User: The target is a lipocalin-like protein from Bacteriovoracales.

Target sequence: MKKLLNIFFLFILFNSCSSFKYNQTVDFVDIQRFMGDWYVQAGRFTFLEKNAYNSLEQYKWNSEKKRIDITFSFNEGSFNGEKNLYHQKAWIENSQSNAFWKVQPFWPLKLDYIVIDLASDYSWTAVGVPSGKYLWIMSREKSLDNTILNGILERLVNKGYPINNIKYVKHN

Starting minibinder sequence: SVEERIIDLEKLFLKHYRAFLRVMKESDGEDAEDIREEFEELKKIFIAGMAILEKELERERKRKKQ

The two are predicted to dock like this:
């Protein structure tokens, strides 16, 4: 009795104290269809994006290098603020799903990137990282209906991905 | 060249450092510790990358002297 109670208590503590690691992705991404422009609508962002307006992720398949070339841009502090531009590289890590990438903002840094949810018509997506620290909800159009956005957030909760402290990006 | 890669990495670090300073100036403080931690992780990667390149440069100098 005493020995079993101690083991049971330890299991509860370990489960409560376990590092968060999210590994659920969509089953398959048609990578060519996923390329192009993605307007960032909402999420939990890096420090670079704290005061970003018009945030845009542009993905281009590079067939020679067998990678994704990323251009990430935004206006700092206002719609007409200074434009910030970052060029990054990414490689598909899991070629069965195409939903797990390594993203390199600069050498030697590589970050995990996962496609967590994707509309059947590719009109919106939710992407993040295994730690749950970041989240980008993105759409093909500059605006995303609030009803659709709230539905995406509800789906993320049901999948177990954190949605605390969501920020919203303005576009003009 | 290794020397060009060192210069490029320094330029990228400075770009990120300037962004960090700008964001910290505009921060209300409630996020300031999280931003500081993010930048410290970035700085660790920069230092590690510089160390790799500096060792490569030193190896090249030794090979040329032999």
């Amino acid at each position: 009795m005493k020995k079993l109670l101690n083991i049971f208590f330890l299991f509860i503590l370990f489960n409560s104290c376990s590092s968060f690691k999210y590994n659920q992705t969509v089953d398959f991404v048609d990578i060519q269809r996923f390329m192009g422009d993605w307007y960032v609508q909402a999420g939990r962002f890096t420090f670079l994006e704290k005061n970003a307006y018009n945030s845009l992720e542009q993905y281009k398949w590079n067939s020679e290098k067998k990678r994704i070339d990323i251009t990430f841009s935004f206006n700092e502090g206002s719609f007409n603020g200074e434009k910030n531009l970052y060029h990054q590289k990414a490689w598909i890590e899991n070629s069965q799903s195409n939903a797990f990438w390594k993203v390199q903002p600069f050498w030697p840094l590589k970050l995990d990137y996962i496609v967590i949810d994707l509309a059947s018509d590719y009109s919106w997506t939710a992407v993040g990282v295994p730690s749950g620290k970041y989240l980008w909800i993105m759409s093909r159009e500059k605006s995303l209906d609030n009803t659709i956005l709230n539905g995406i957030l509800e789906r993320l909760v049901n999948k177990g991905y954190p949605i605390n402290n969501i920020k919203y990006v303005k576009h003009n | 060249s290794v020397e060009e890669r060192i210069i490029d990495l320094e330029k990228l670090f400075l770009k990120h450092y300037r962004a960090f300073l700008r964001v910290m100036k505009e921060s209300d403080g409630e996020d300031a510790e999280d931003i500081r931690e993010e930048f410290e992780e970035l700085k660790k990667i920069f230092i590690a990358g510089m160390a790799i390149l500096e060792k490569e440069l030193e190896r090249e100098r030794k090979r040329k002297k032999q």

All structures and effects on binding here are computed estimates, untested by experiment.

If we mutate the binder's lysine 15 to asparagine, histidine 16 to glutamine and isoleucine 35 to valine, do we lose affinity?

Reply: Yes, predicted affinity falls. Asn15 loses lysine's hydrogen bond to the backbone of target Leu85 and its contact with Tyr86. Gln16 keeps target Leu48 but loses Tyr86 and Phe106, while Val35 keeps target Phe47 but loses Lys50. Any of these losses could contribute. The starting design remains the baseline.

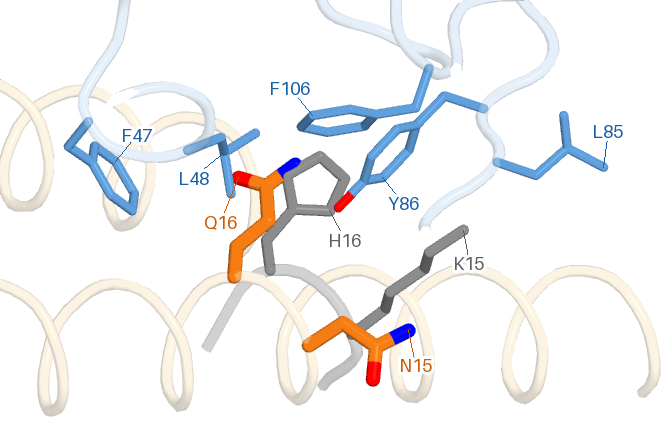
Histidine 16 to glutamine and lysine 15 to asparagine, with old side chains gray, new ones orange, and target residues including Leu85, Tyr86 and Phe106 blue. Dashes in these pictures mark polar contacts in a single prediction; the discussion ignores those that don't recur across predictions.

User: What's the likely effect of histidine 16 to tyrosine?

Reply: A gain in predicted binding. Tyr16 touches the same target residues as histidine: Leu48, Tyr86 and Phe106. The contacts alone don't explain the gain, though the larger ring may fill this hydrophobic patch better. Tyr16 joins the baseline.

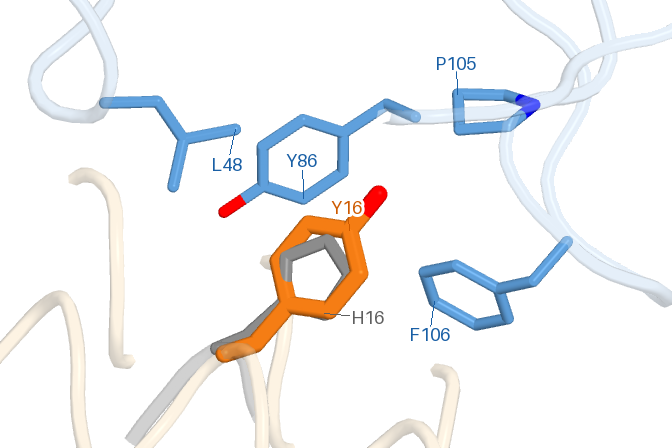
Histidine 16 to tyrosine, beside target Leu48, Tyr86 and Phe106.

User: Does mutating tyrosine 16 to phenylalanine, glutamate 26 to lysine and phenylalanine 46 to methionine reduce affinity?

Reply: Yes, predicted affinity seems to drop sharply, and no reliable complex emerges. Position 16 loses its hydroxyl, position 46 loses a ring that grazes target Phe106, and a positive charge replaces the glutamate that hydrogen-bonds to target Asn51. Their effects can't be separated, and none is kept.

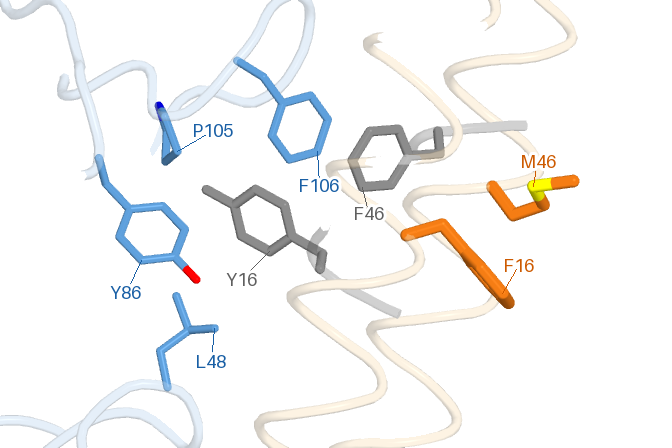
Tyrosine 16 to phenylalanine and phenylalanine 46 to methionine, overlaid on the baseline pose near target Tyr86 and Phe106.

User: State how lysine 15 to phenylalanine, glutamate 26 to leucine and leucine 53 to methionine alter the interaction.

Reply: The modelled interaction is greatly diminished, with the binder's placement uncertain. In the baseline, Lys15 and Glu26 hydrogen-bond to target Leu85 and Asn51, and Leu53 rests on target Trp107. Nonpolar side chains cannot make those bonds, which may contribute.

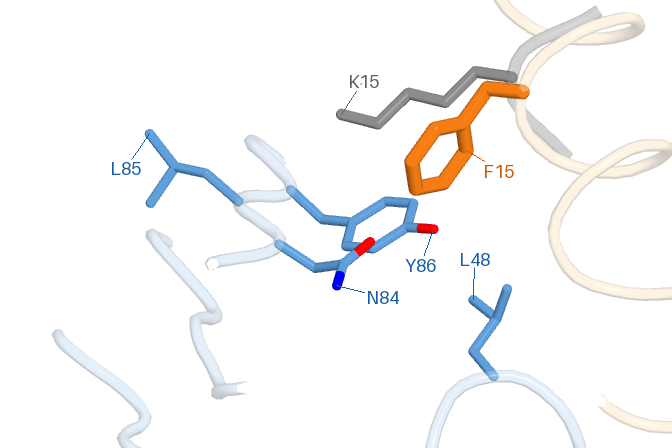
Lysine 15 to phenylalanine, overlaid on the baseline pose near target Leu85 and Tyr86.

User: Tell me plainly whether mutating lysine 15 to glutamate, phenylalanine 20 to glutamate and phenylalanine 46 to leucine helps or harms binding.

Reply: It harms predicted binding badly, leaving no dependable structure. Glu15 cannot donate lysine's hydrogen bond to target Leu85, Glu20 would put a charge near target Phe47, and Leu46 removes a ring near target Phe106. Each is a plausible cause.

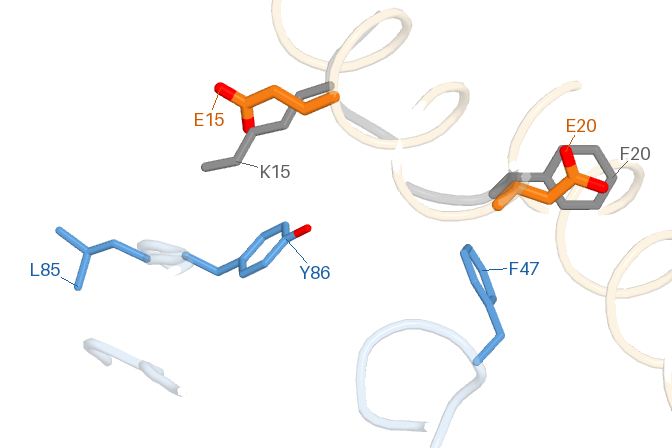
Lysine 15 and phenylalanine 20 to glutamate, overlaid on the baseline pose near target Phe47, Leu85 and Tyr86.

User: If the binder carried tyrosine 16 to asparagine, phenylalanine 20 to glutamate and aspartate 31 to isoleucine, would binding get stronger?

Reply: No, it is predicted to weaken greatly, with no clear binding arrangement. Two rings facing hydrophobic target residues become polar side chains, and Ile31 cannot form aspartate's salt bridge to target Lys50. The chemistry looks mismatched at all three sites.

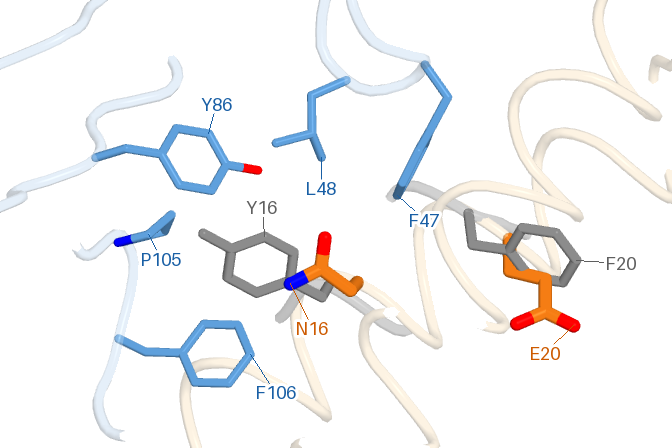
Tyrosine 16 to asparagine and phenylalanine 20 to glutamate, overlaid on the baseline pose near target Phe47, Tyr86 and Phe106.

User: If we mutate leucine 12 to phenylalanine, tyrosine 16 to leucine and isoleucine 45 to methionine, do we lose affinity?

Reply: Yes, computed affinity falls steeply, and the binder can't be placed reliably. All three original residues touch target Phe106. Their replacements are hydrophobic, which suggests that shape also matters around that ring.

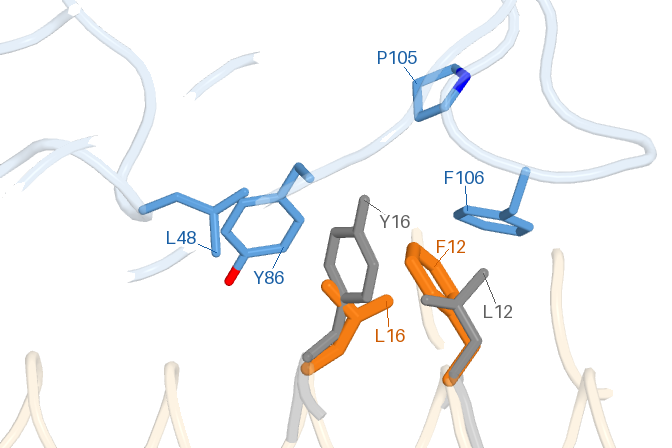
Tyrosine 16 to leucine and leucine 12 to phenylalanine, overlaid on the baseline pose near target Tyr86 and Phe106.

User: What's the likely effect of aspartate 31 to asparagine?

Reply: A loss in predicted binding. Asp31 forms a salt bridge with target Lys50, whereas Asn31 makes no lasting contact. The two are similar in size, so this step points to the negative charge. The baseline keeps aspartate.

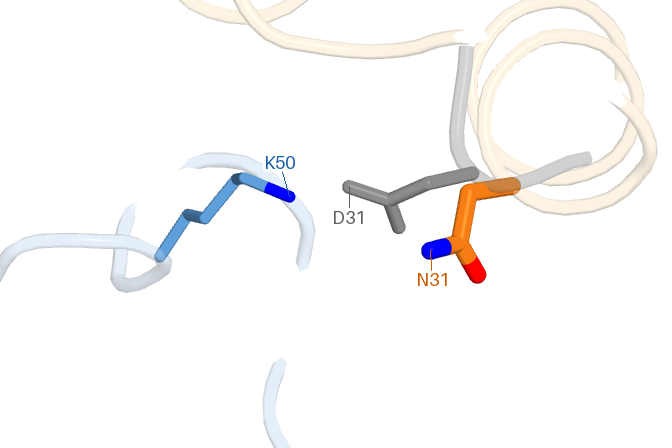
Aspartate 31 to asparagine, beside target Lys50.

User: Does mutating lysine 15 to arginine, aspartate 31 to glutamate and glutamate 40 to leucine reduce affinity?

Reply: No, predicted affinity seems to increase. Arg15 preserves the bond to target Leu85 and the contact with Tyr86, and Glu31 preserves the salt bridge to target Lys50. Position 40 makes no stable target contact either way, while binder Leu12 now reaches target Tyr86. No single mutation can take the credit, and all three enter the baseline.

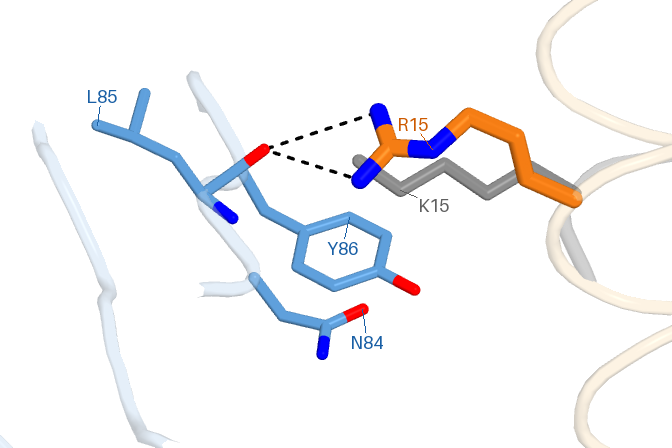
Lysine 15 to arginine near target Leu85 and Tyr86, with the old binder overlaid on the new pose.

User: State how valine 23 to alanine alters the interaction.

Reply: It leaves the predicted interaction about the same. Valine sits against target Phe47 and Lys50, which alanine only brushes. Binder Ala19 gains contact with target Phe47, perhaps compensating. The baseline retains valine.

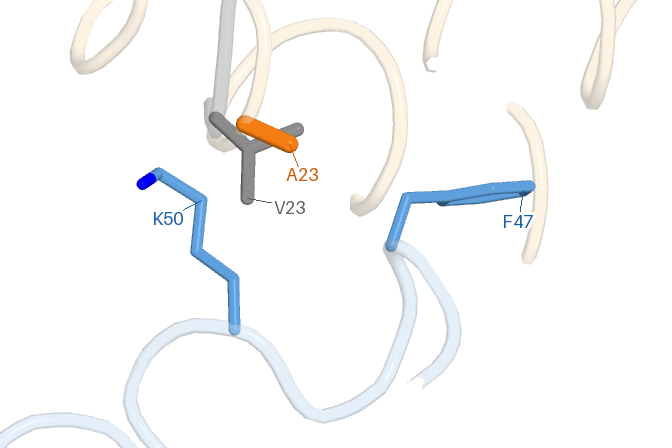
Valine 23 to alanine, beside target Phe47 and Lys50.

User: Tell me plainly whether glutamate 38 to aspartate helps or harms binding.

Reply: Neither, really, in the prediction. The shorter Asp38 gives up packing against target Thr46, Phe47 and Tyr134 and a hydrogen bond to the Phe47 backbone. It still hydrogen-bonds to Tyr134, and both it and binder Asp34 gain salt bridges to target Lys133. The trade appears even, and Glu38 stays.

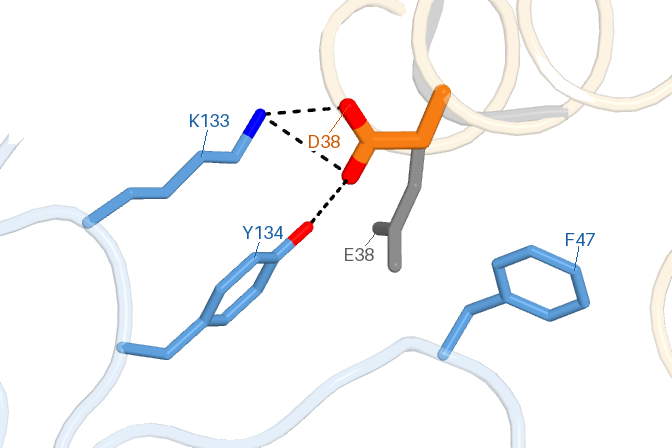
Glutamate 38 to aspartate near target Phe47, Lys133 and Tyr134, with the old binder overlaid on the new pose.

User: If the binder carried leucine 9 to tryptophan, alanine 19 to tryptophan and glutamate 38 to isoleucine, would binding get stronger?

Reply: No, it is expected to weaken severely, and no convincing complex forms. Leu9 touches target Phe106, and Ala19 lies close to target Phe47 and Leu48, so tryptophans may crowd both sites. Isoleucine also cannot replace the hydrogen bonds of Glu38.

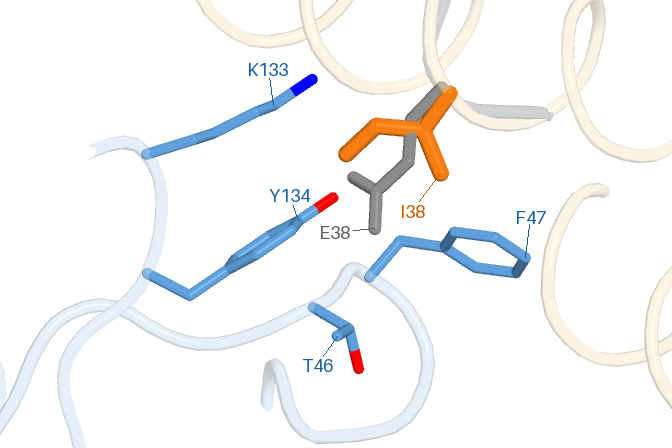
Glutamate 38 to isoleucine, overlaid on the baseline pose near target Thr46, Phe47 and Tyr134.

User: If we mutate arginine 15 to tyrosine, tyrosine 16 to arginine and leucine 53 to valine, do we lose affinity?

Reply: Yes, predicted affinity falls a long way. Yet all three positions keep their target partners, and only the contact between binder Leu12 and target Tyr86 disappears. The contacts don't account for so large a loss.

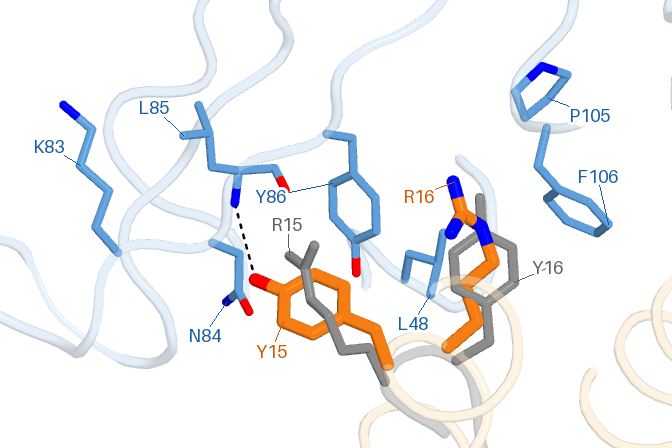
Tyrosine 16 to arginine and arginine 15 to tyrosine, beside target Leu48, Leu85, Tyr86 and Phe106.

User: What's the likely effect of valine 23 to aspartate?

Reply: A large loss in predicted binding. Valine's packing gives way to glancing contacts with target Phe47, Leu48, Lys50 and Asn51. Since alanine is tolerated, the likelier problem is the cost of stripping water from a charge beside hydrophobic residues, even with Lys50 nearby.

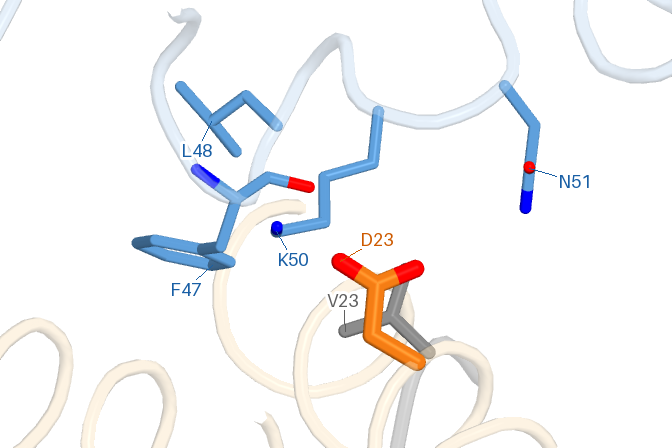
Valine 23 to aspartate, beside target Phe47, Leu48, Lys50 and Asn51.

User: Does isoleucine 52 to leucine reduce affinity?

Reply: No, predicted affinity seems steady. Both isomers lie against target Trp107, whose broad ring apparently accepts either branching pattern. The baseline keeps isoleucine.

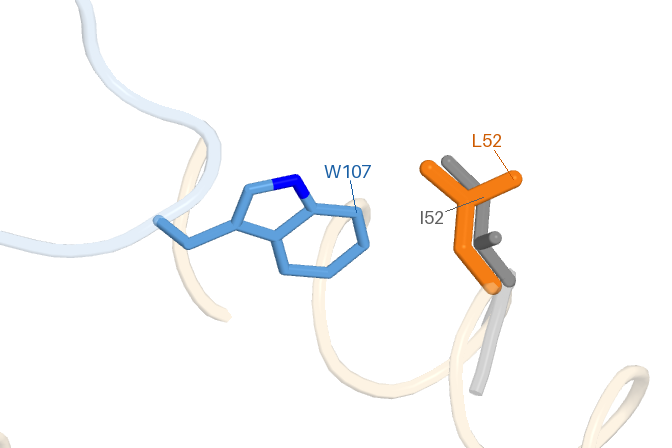
Isoleucine 52 to leucine, beside target Trp107.

User: State how phenylalanine 20 to alanine, serine 27 to glutamate and glycine 49 to tyrosine alter the interaction.

Reply: The computed interaction is much diminished, without a trustworthy pose. Ala20 removes a ring from target Phe47, Glu27 adds charge near target Lys50, and Tyr49 adds bulk where glycine skims target Trp107 and Pro108. Lost packing or crowding could be responsible.

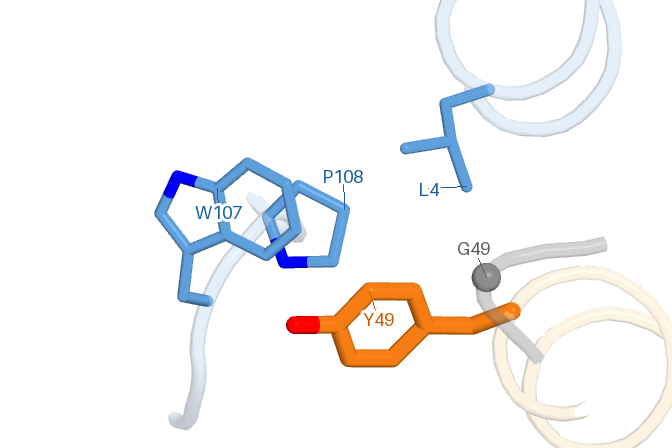
Glycine 49 to tyrosine, with target Leu4, Trp107 and Pro108.

User: Tell me plainly whether glutamate 26 to leucine alone helps or harms binding.

Reply: It harms predicted binding greatly, and the binder has no well-defined placement. Leucine cannot make glutamate's hydrogen bond to target Asn51, suggesting that this polar contact matters. Losing Glu26 may also contribute to the earlier steps that replace it.

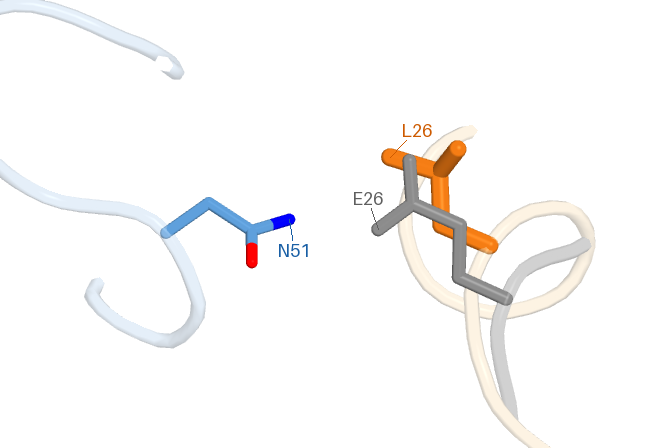
Glutamate 26 to leucine, overlaid on the baseline pose near target Asn51.

User: If the binder carried arginine 5 to leucine, arginine 15 to isoleucine and isoleucine 45 to aspartate, would binding get stronger?

Reply: No, modelled binding weakens markedly, and the binder shifts. Leu5 loses a faint contact with target Trp107, and Ile15 loses the bond to target Leu85. Asp45 leaves target Phe106, Pro108 and Leu109 for Phe11, perhaps because that nonpolar loop disfavors a charge. New contacts elsewhere, such as binder Leu9 with target Trp107, don't make up the difference.

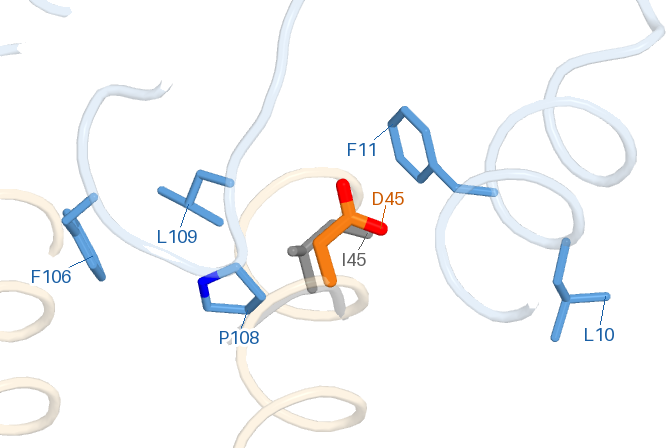
Isoleucine 45 to aspartate, with target Phe11, Phe106, Pro108 and Leu109.

User: If we mutate phenylalanine 39 to tyrosine, isoleucine 45 to valine and lysine 62 to alanine, do we lose affinity?

Reply: No, we are predicted to gain it. Tyr39 stays on target Phe47, Val45 keeps target Pro108 and Leu109, and position 62 remains outside the interface. Target Phe106 exchanges binder positions 42 and 45 for Phe13 and Phe46. This aromatic repacking may help, though no mutation is isolated. All three join the baseline.

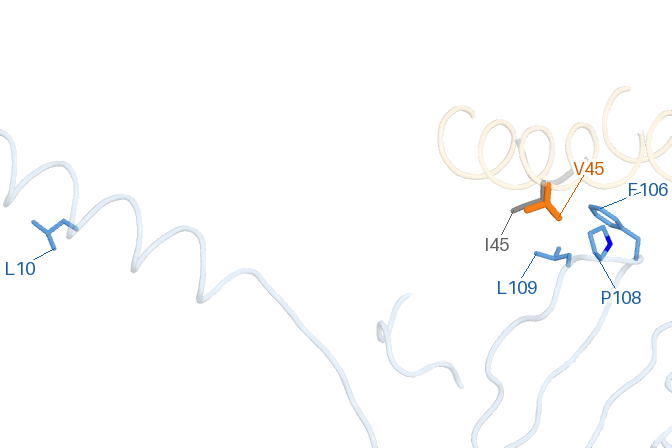
Isoleucine 45 to valine, with target Phe106, Pro108 and Leu109.

User: Which design is best overall, and what does this target want?

Reply: The best is this latest baseline: SVEERIIDLEKLFLRYYRAFLRVMKESDGEEAEDIREEYLELKKVFIAGMAILEKELERERARKKQ

It carries Arg15, Tyr16, Glu31, Tyr39, Leu40, Val45 and Ala62, and its predicted binding is far better than the starting design's.

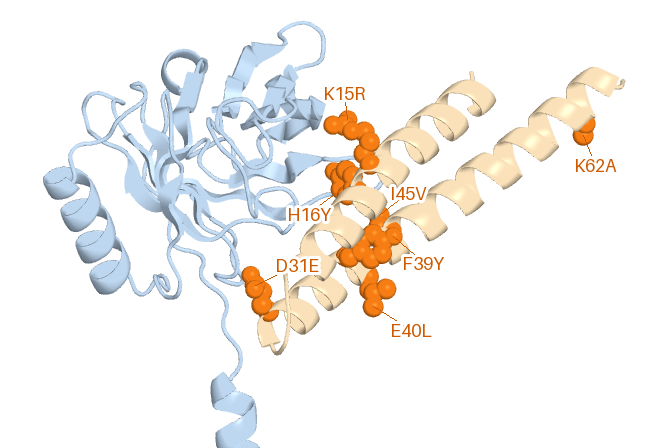
The final complex, with the target pale blue, the binder pale orange and the mutated side chains as orange spheres.

The predictions favor hydrophobic and aromatic side chains around the rings in the target's loops. Binder Leu9, Leu12, Phe13, Tyr16 and Phe46 surround target Phe106. Binder Phe20, Val23, Ile35, Tyr39 and Leu42 cover target Phe47, and binder Ile52 and Leu53 meet target Trp107. Tyrosine at 16, which also touches target Leu48 and Tyr86, is the only gain traced to one mutation.

Around that core, they favor specific polar partners: arginine or lysine at 15 for the backbone of target Leu85, glutamate at 26 for target Asn51, an acid at 31 for target Lys50, and an acid at 38 for target Tyr134. Binder Arg22 pairs with target Glu76, though no step tests it.

Alanine at 23 and leucine at 52 appear tolerated. The predictions argue against aspartate at 23, leucine at 26 and removing the charge at 31. Less certainly, because those mutations come in groups, they also disfavor acids at 20 or 45, replacing Tyr16, and bulky rings at 19 or 49.